A minibinder against a thiol-disulfide isomerase-like thioredoxin from Prevotellaceae

The starting design was a 65-residue minibinder that laid a short strand alongside the target's N-terminal segment and set its second and third helices against the thioredoxin fold. All the structures and binding effects here came from computational prediction, and none was measured at the bench.

Target sequence: MKKTILCFTLLAGLHMGASAEPMHPAMAATAAVPAVASQPAPSDGEAIDFTLTDLAGKTFTLSSLKGKYVVVDFWGSWCINCIKGFPKMKEYYQKHRGRLEIVSVDCNDSEARWKAAVQKHGMPWVNVYNPRGDGDLAKKLGITAFPTKLLVDPEGKVVKTFVGEDDSFYTVLDATVK

Starting binder: MFEFSPEMSTQELIDAIRDYVEENGLSEEEFIEQLLEFQDTVDDDEDLLALSKLFQADYRYAIAQ

In silico complex, binder last:
């Protein structure tokens, strides 16, 4: 049973930039395949670091949290399954207070929507913005699905990557963060 | 006009995005802005979930460029 067809259109005129040439050669049959550029997700034991901008407009560097376990949470305001997970993340954040930090990295989003969503959902940990394009950390780290979480040890090494809604995440967190 | 449904697979969504973007000469930045504006018009939970899947497909398409 078909549920719904959702649709939307361009705003008239602005996008039509002077006749970008439509490709007439038919099917030019040109590679329908886009170049694959994504990196693999971090391997267990891989050291990572990054610097992004937080809600106050200040630089945040992951290595400033050495000495604690860190969950690096890749999400977006558009990601329903990411948001559905926040109540349980808040519970475990409080459970492991003092030994665990959370850094939520907002992806494929605008800065305005990022800030609004953090406020709306009450995300009481570090929040940073992942720009599109050249500075895209998620692309650099091979993140291709959301939610994705990296568990990072106190020395900055990835313990484990959790892609999607992985039921084992909280079990591993409890077993690891001491 | 871009059309999608909750029943489309991720690969079907990626293919639809590619075809639309190429047919209309859109940059990836232009397409994501359209999605974000469309999101503001959606208030049904099932439609929001379908849109969330479209955003995921768009991200995968965008990083492959």
């Amino acid at each position: 049973m078909k549920k719904t067809i959702l649709c939307f259109t361009l705003l008239a005129g602005l996008h039509m930039g002077a006749s970008a040439e439509p490709m007439h050669p038919a099917m030019a049959a040109t590679a329908a395949v886009p170049a694959v550029a994504s990196q693999p997700a971090p391997s267990d034991g891989e050291a990572i670091d990054f610097t992004l901008t937080d809600l106050a407009g200040k630089t945040f560097t992951l290595s400033s949290l050495k000495g604690k376990y860190v969950v690096v949470d890749f999400w977006g305001s558009w990601c329903i399954n990411c948001i559905k997970g926040f109540p349980k993340m808040k519970e475990y954040y409080q459970k492991h207070r003092g030994r665990l930090e959370i850094v939520s990295v907002d992806c494929n989003d605008s800065e305005a929507r990022w800030k609004a969503a953090v406020q709306k959902h009450g995300m009481p940990w570090v929040n940073v913005y992942n720009p599109r394009g050249d500075g895209d950390l998620a692309k650099k780290l091979g993140i291709t699905a959301f939610p994705t979480k990296l568990l990072v040890d106190p020395e900055g090494k990835v313990v484990k990557t959790f892609v999607g809604e992985d039921d084992s995440f909280y079990t591993v967190l409890d077993a690891t963060v001491k | 006009m871009f059309e999608f449904s909750p029943e489309m697979s991720t690969q079907e969504l990626i293919d639809a995005i590619r075809d639309y973007v190429e047919e209309n000469g859109l940059s990836e930045e232009e397409f994501i802005e359209q999605l974000l504006e469309f999101q503001d018009t959606v208030d049904d939970d099932e439609d929001l979930l379908a849109l969330s899947k479209l955003f995921q497909a768009d991200y995968r398409y965008a990083i492959a460029q």

The binder's Phe2 and Phe4 paired through their backbones with the target's Phe8 and Leu6. Its second helix met the target's Phe8, Arg113 and Arg132, and its third lay against Trp78, Ile80, Asn108 and Phe146. Each variant was made from, and compared with, the best design so far, which we will call the parent sequence.

1. Tyrosine in place of the binder's Phe2 was predicted to weaken binding. The phenylalanine had packed against the target's Phe8 and shared a backbone hydrogen bond with it, whereas tyrosine only grazed Thr9 in a shifted pose. The added hydroxyl may have suited this greasy spot poorly.

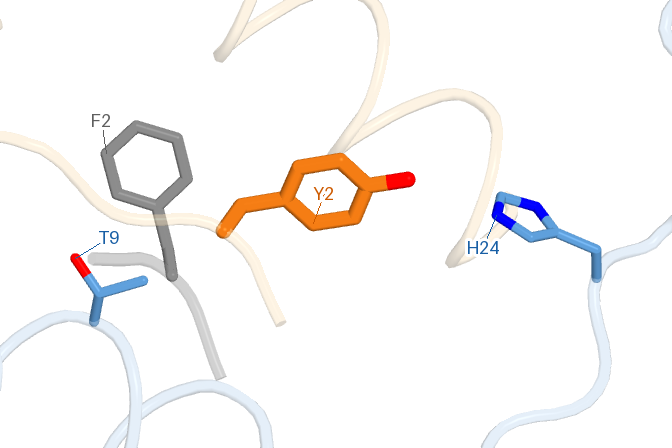
Tyrosine in place of Phe2 near the target's Thr9 and His24, with the old binder laid onto the new pose (old side chain gray, new one orange, target residues blue). Throughout, dashed lines are the polar contacts of just the one model drawn; the description keeps to bonds found in a majority of the models.

2. With glutamate in place of the binder's Asp43, predicted affinity rose. Neither residue made lasting contact with the target from this loop, so the interface offered no explanation. Glu43 entered the parent sequence.

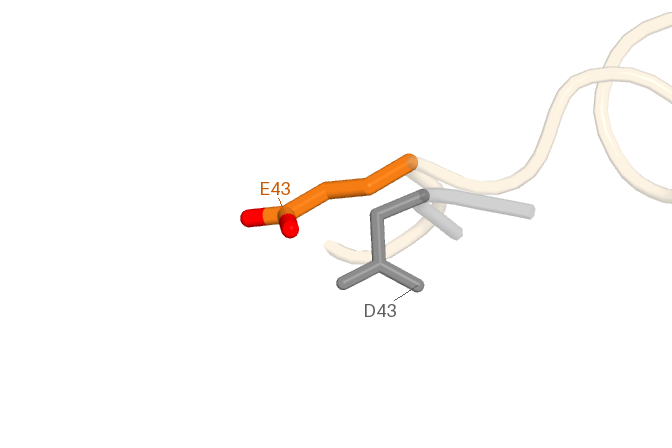
Glutamate in place of Asp43, with no target residue near enough to draw.

3. Aspartate in place of the binder's Glu37, together with threonine in place of Leu48, was expected to reduce affinity sharply. Glu37 had only brushed the target's Arg113, while Leu48 had rested against Ile80. The variant could not be placed reliably. Both new residues favor helices less than the old ones, which may have mattered.

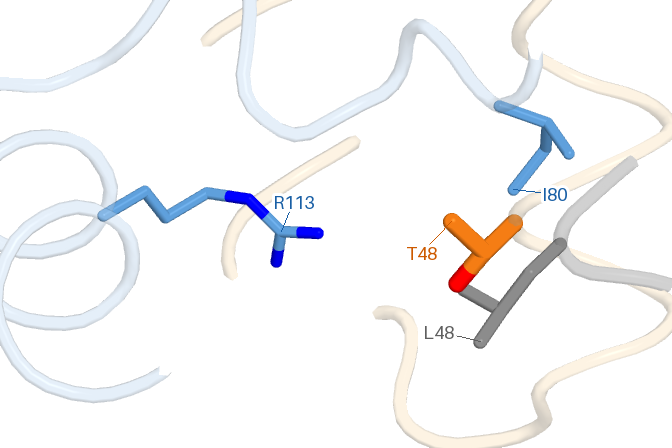
Threonine in place of Leu48, with the target's Ile80 and Arg113.

4. For valine in place of the binder's Pro6, the predicted effect was strongly negative. The proline had scarcely reached the target's Thr4, and the variant had no dependable pose. Perhaps the rigid ring had shaped the loop leading out of the binder's strand.

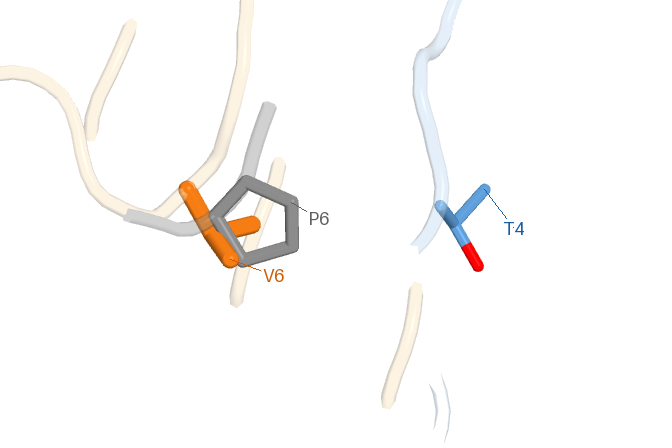
Valine in place of Pro6 near the target's Thr4, with the variant laid onto the earlier pose.

5. Isoleucine in place of the binder's Leu54 made the modelled interaction much weaker. Leu54 had made only glancing contact with the target's Phe8, too little to explain why no convincing complex emerged. Branching closer to the backbone may have disturbed the third helix.

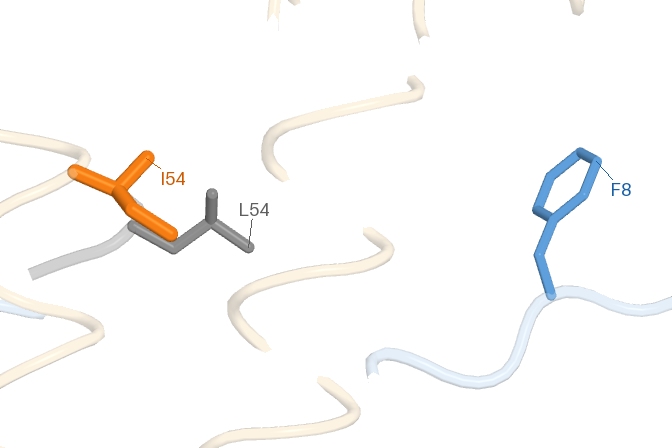
Isoleucine in place of Leu54, with the target's Phe8.

6. Predicted affinity fell steeply with tyrosine in place of the binder's Phe55. The phenylalanine had packed against the target's Trp78, with a hydrogen bond from its backbone to Asn108. The variant's position was too uncertain to show what the hydroxyl did.

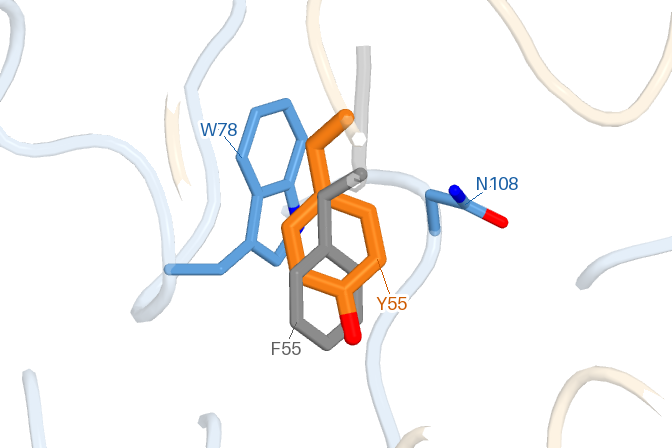
Tyrosine in place of Phe55 near the target's Trp78 and Asn108, with the variant laid onto the earlier pose.

7. Methionine in place of the binder's Leu36 and glutamate in place of Gln56 were together expected to enhance affinity. The longer, more flexible methionine kept leucine's contacts with the target's Arg113 and also reached Asp109 and Ser110. Glu56 stayed against Trp78 and Phe146 and added Ala145, though without glutamine's hydrogen bond to the Phe146 backbone. The binder's Glu28 also gained a salt bridge to the target's Arg132. Broader contact may have helped, but neither replacement was tested alone. Both were carried forward.

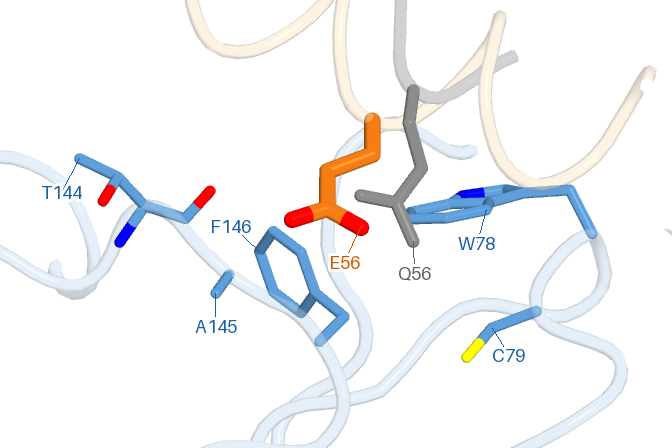
Glutamate in place of Gln56, with the target's Trp78, Cys79, Thr144, Ala145 and Phe146.

8. Phenylalanine in place of the binder's Leu49, with leucine in place of Phe55, was predicted to weaken binding greatly. Position 49 lost its packing against the target's Ile80, although Leu55 still met Trp78 and Asn108. The binder's Met36 moved from the target's Ser110 and Arg113 toward Asn108, suggesting that the helices sat less well.

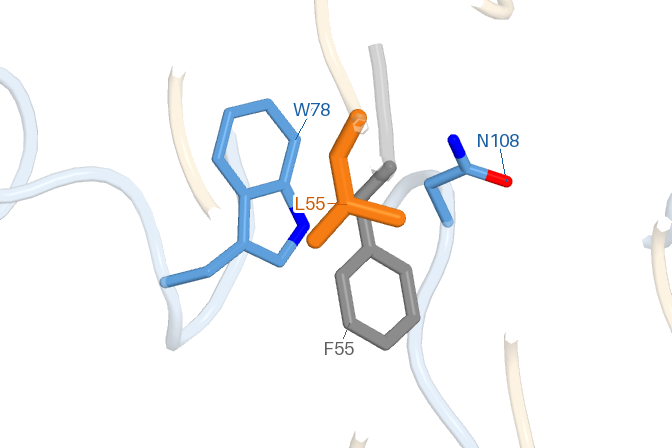
Leucine in place of Phe55, with the target's Trp78 and Asn108.

9. With phenylalanine in place of the binder's Ile32, isoleucine in place of Phe38, glutamine in place of Leu48 and tyrosine in place of Phe55, the modelled interaction got stronger. The larger Phe32 added the target's Asp109 to its contacts with Asn108 and Arg132. Ile38 kept Phe8 but gave up Leu6, Gln48 largely withdrew from Ile80, and Tyr55 made the same contacts as phenylalanine had. The binder's Gln39 gained a hydrogen bond to the target's Ser77 and packing against Arg113, while its Asp58 lost a hydrogen bond to Asn108. No single replacement could be credited, but Tyr55, so costly in variant 6, was evidently tolerated in this setting. All four joined the parent sequence.

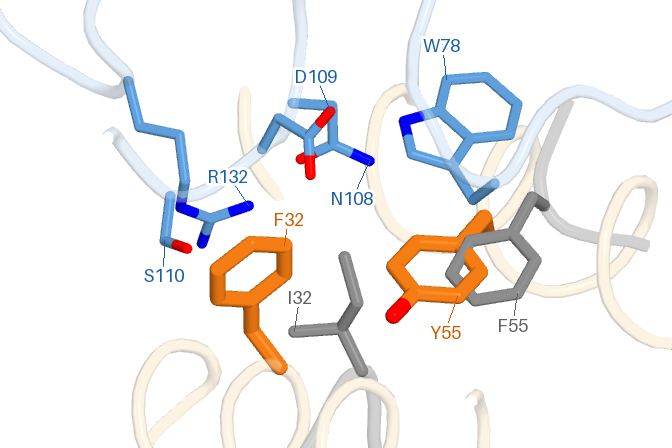
Phenylalanine in place of Ile32 and tyrosine in place of Phe55, with the target's Trp78, Asn108, Asp109, Ser110 and Arg132.

10. The predicted effect of leucine in place of the binder's Phe31 was markedly negative. The ring had packed against the target's Leu10, and the smaller leucine found no stable partner. The pose shifted, and the binder's Phe4 lost its backbone pairing with the target's Leu6, so the ring may have helped hold the two strands together.

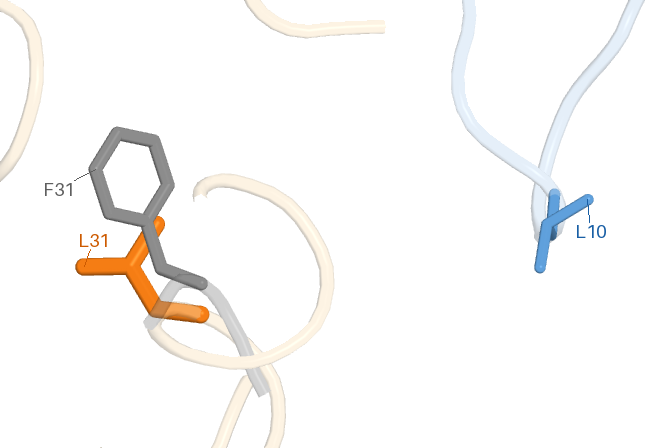
Leucine in place of Phe31, with the target's Leu10.

11. Glutamate in place of the binder's Phe2, asparagine in place of Glu23, phenylalanine in place of Glu30 and glutamate in place of Ala62 sent predicted affinity far down. In a different pose, Phe30 found the target's Leu10 and Gly13, Glu62 formed a salt bridge with Arg132, and position 23 remained out of contact. Glu2 lost both the packing and the backbone pairing with Phe8, a plausible cause given variant 1, though not an isolated one.

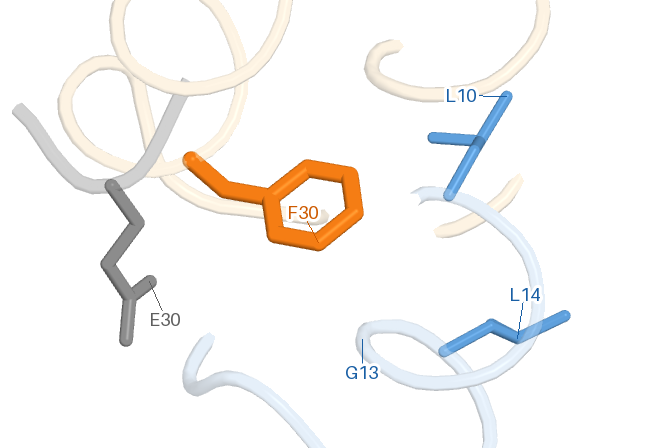
Phenylalanine in place of Glu30 near the target's Leu10, Gly13 and Leu14, with the old binder laid onto the new pose.

12. Methionine in place of the binder's Glu3, arginine in place of Glu30, tyrosine in place of Phe32 and asparagine in place of Arg60 were expected to reduce affinity substantially. Met3 kept the target's Cys7 but lost Ile5, Arg30 skimmed Leu11, and Asn60 preserved arginine's contacts with Thr144. Tyr32 gained a hydrogen bond to the Asn108 backbone but left Asp109. The binder also lost the salt bridge from Glu29 to the target's Arg132 and the hydrogen bond from Gln39 to Ser77, which may have outweighed the gains.

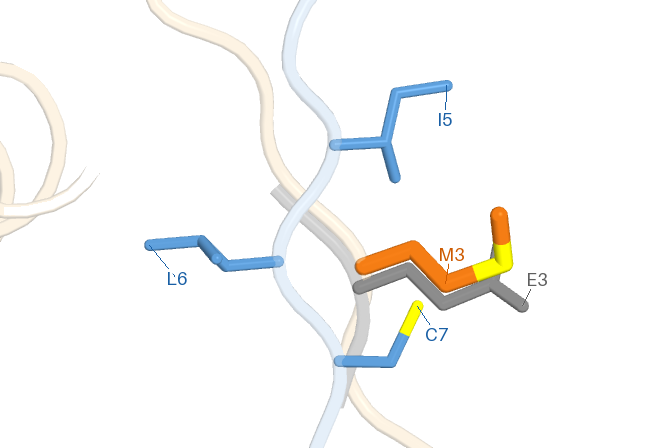
Methionine in place of Glu3, with the target's Ile5, Leu6 and Cys7.

13. Asparagine in place of the binder's Gln34 left predicted affinity essentially unchanged. The shorter amide kept the target's Leu10 and added Phe8, while the binder's Phe4 lost its own packing there, apparently an even trade. The parent sequence kept glutamine.

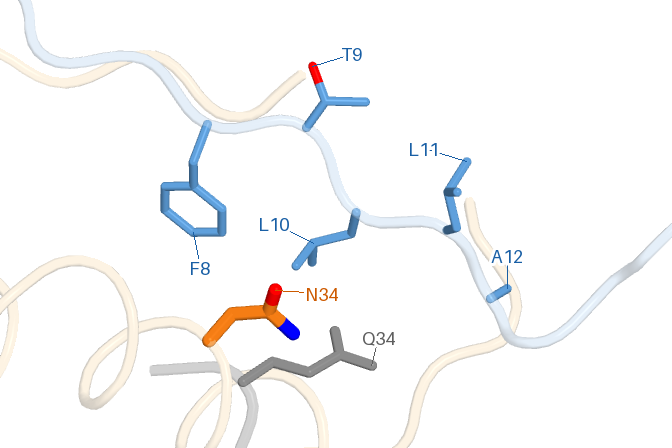
Asparagine in place of Gln34, with the target's Phe8 through Ala12.

14. With proline in place of the binder's Glu7, leucine in place of Gln11, phenylalanine in place of Tyr55 and leucine in place of Ala62, the modelled interaction got far weaker. Positions 7, 11 and 62 lost their faint contacts with the target's N-terminus, Val33 and Arg132, respectively. Phe55 kept Trp78 but lost the backbone hydrogen bond to Asn108. The whole pose changed, and the cause could not be narrowed to one replacement.

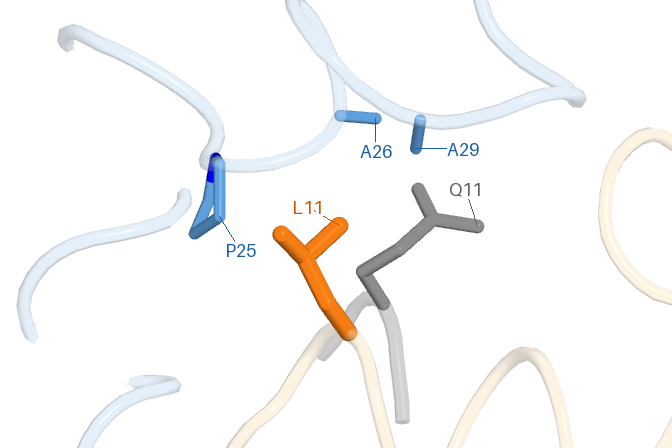
Leucine in place of Gln11 near the target's Pro25, Ala26 and Ala29, with the old binder laid onto the new pose.

15. Glutamate in place of the binder's Tyr55 and phenylalanine in place of Tyr59 were predicted to weaken binding severely. Tyr55 had covered the target's Trp78, while Tyr59 had packed against Asn108, Asp136 and Phe146 and hydrogen-bonded to Asp136 and the Lys139 backbone. No trustworthy pose remained. Either trading a ring for a charge or removing that hydroxyl could have been responsible.

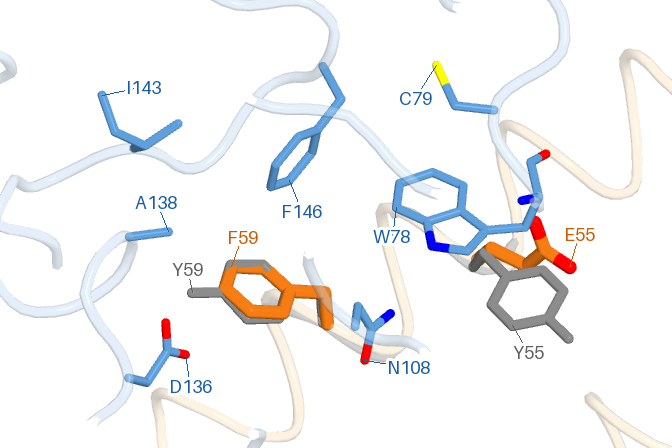
Glutamate in place of Tyr55 and phenylalanine in place of Tyr59, laid onto the earlier pose near the target's Trp78, Asn108, Asp136 and Phe146.

16. For leucine in place of the binder's Tyr55, the predicted effect was heavily negative. Leucine kept the contacts with the target's Trp78 and Asn108, but the binder's second helix lost polar links to Arg132, Arg113 and Ser77 while picking up others to the Gly13 and Trp78 backbones. A flat ring may have seated the binder better than leucine could, consistent with variant 8.

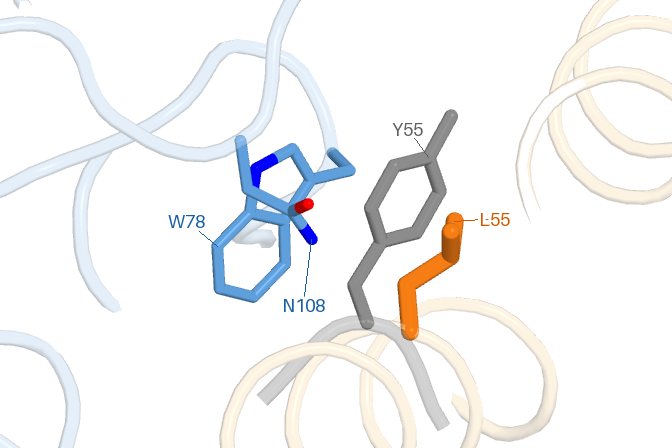
Leucine in place of Tyr55, with the target's Trp78 and Asn108.

The best design overall was variant 9, carrying Phe32, Met36, Ile38, Glu43, Gln48, Tyr55 and Glu56. Its interface was modelled with confidence, and its predicted affinity was far above that of the starting design.

Final binder: MFEFSPEMSTQELIDAIRDYVEENGLSEEEFFEQLMEIQDTVEDDEDQLALSKLYEADYRYAIAQ

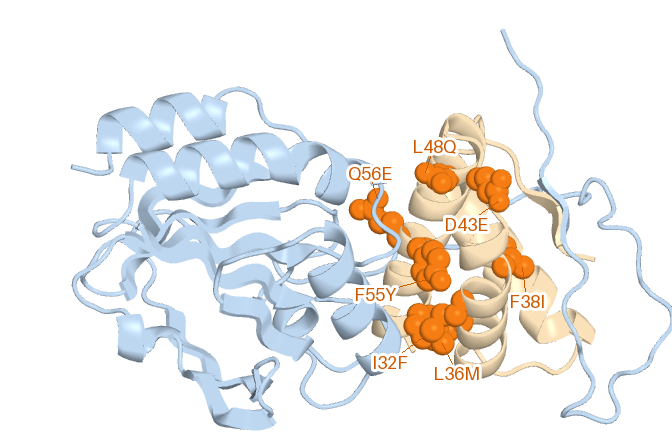
The final complex, with the target pale blue, the binder pale orange and side chains that differ from the start as orange spheres.

Along the target's hydrophobic N-terminal segment, the predictions favored a paired binder strand, with phenylalanine at position 2 against Phe8 and at position 31 against Leu10. On the folded domain, they favored an aromatic ring at binder position 55 against Trp78, with the choice of phenylalanine or tyrosine apparently depending on context. The best design also set Phe32 and Met36 along the target's Asn108 loop, Leu49 against Ile80, Glu56 against Phe146, and Tyr59 where it could both pack and hydrogen-bond, although none of these was tested alone. Its acidic side chains at 28, 29 and 58 met the target's Arg132, and Asp40 met Arg113.

The predictions argued against polar side chains at binder position 2, leucine at 31 or 55, valine at 6 and isoleucine at 54, even though those last two positions hardly touched the target. They favored keeping the strand and both helices seated together, since new contacts gained in an altered pose never made up for what was lost.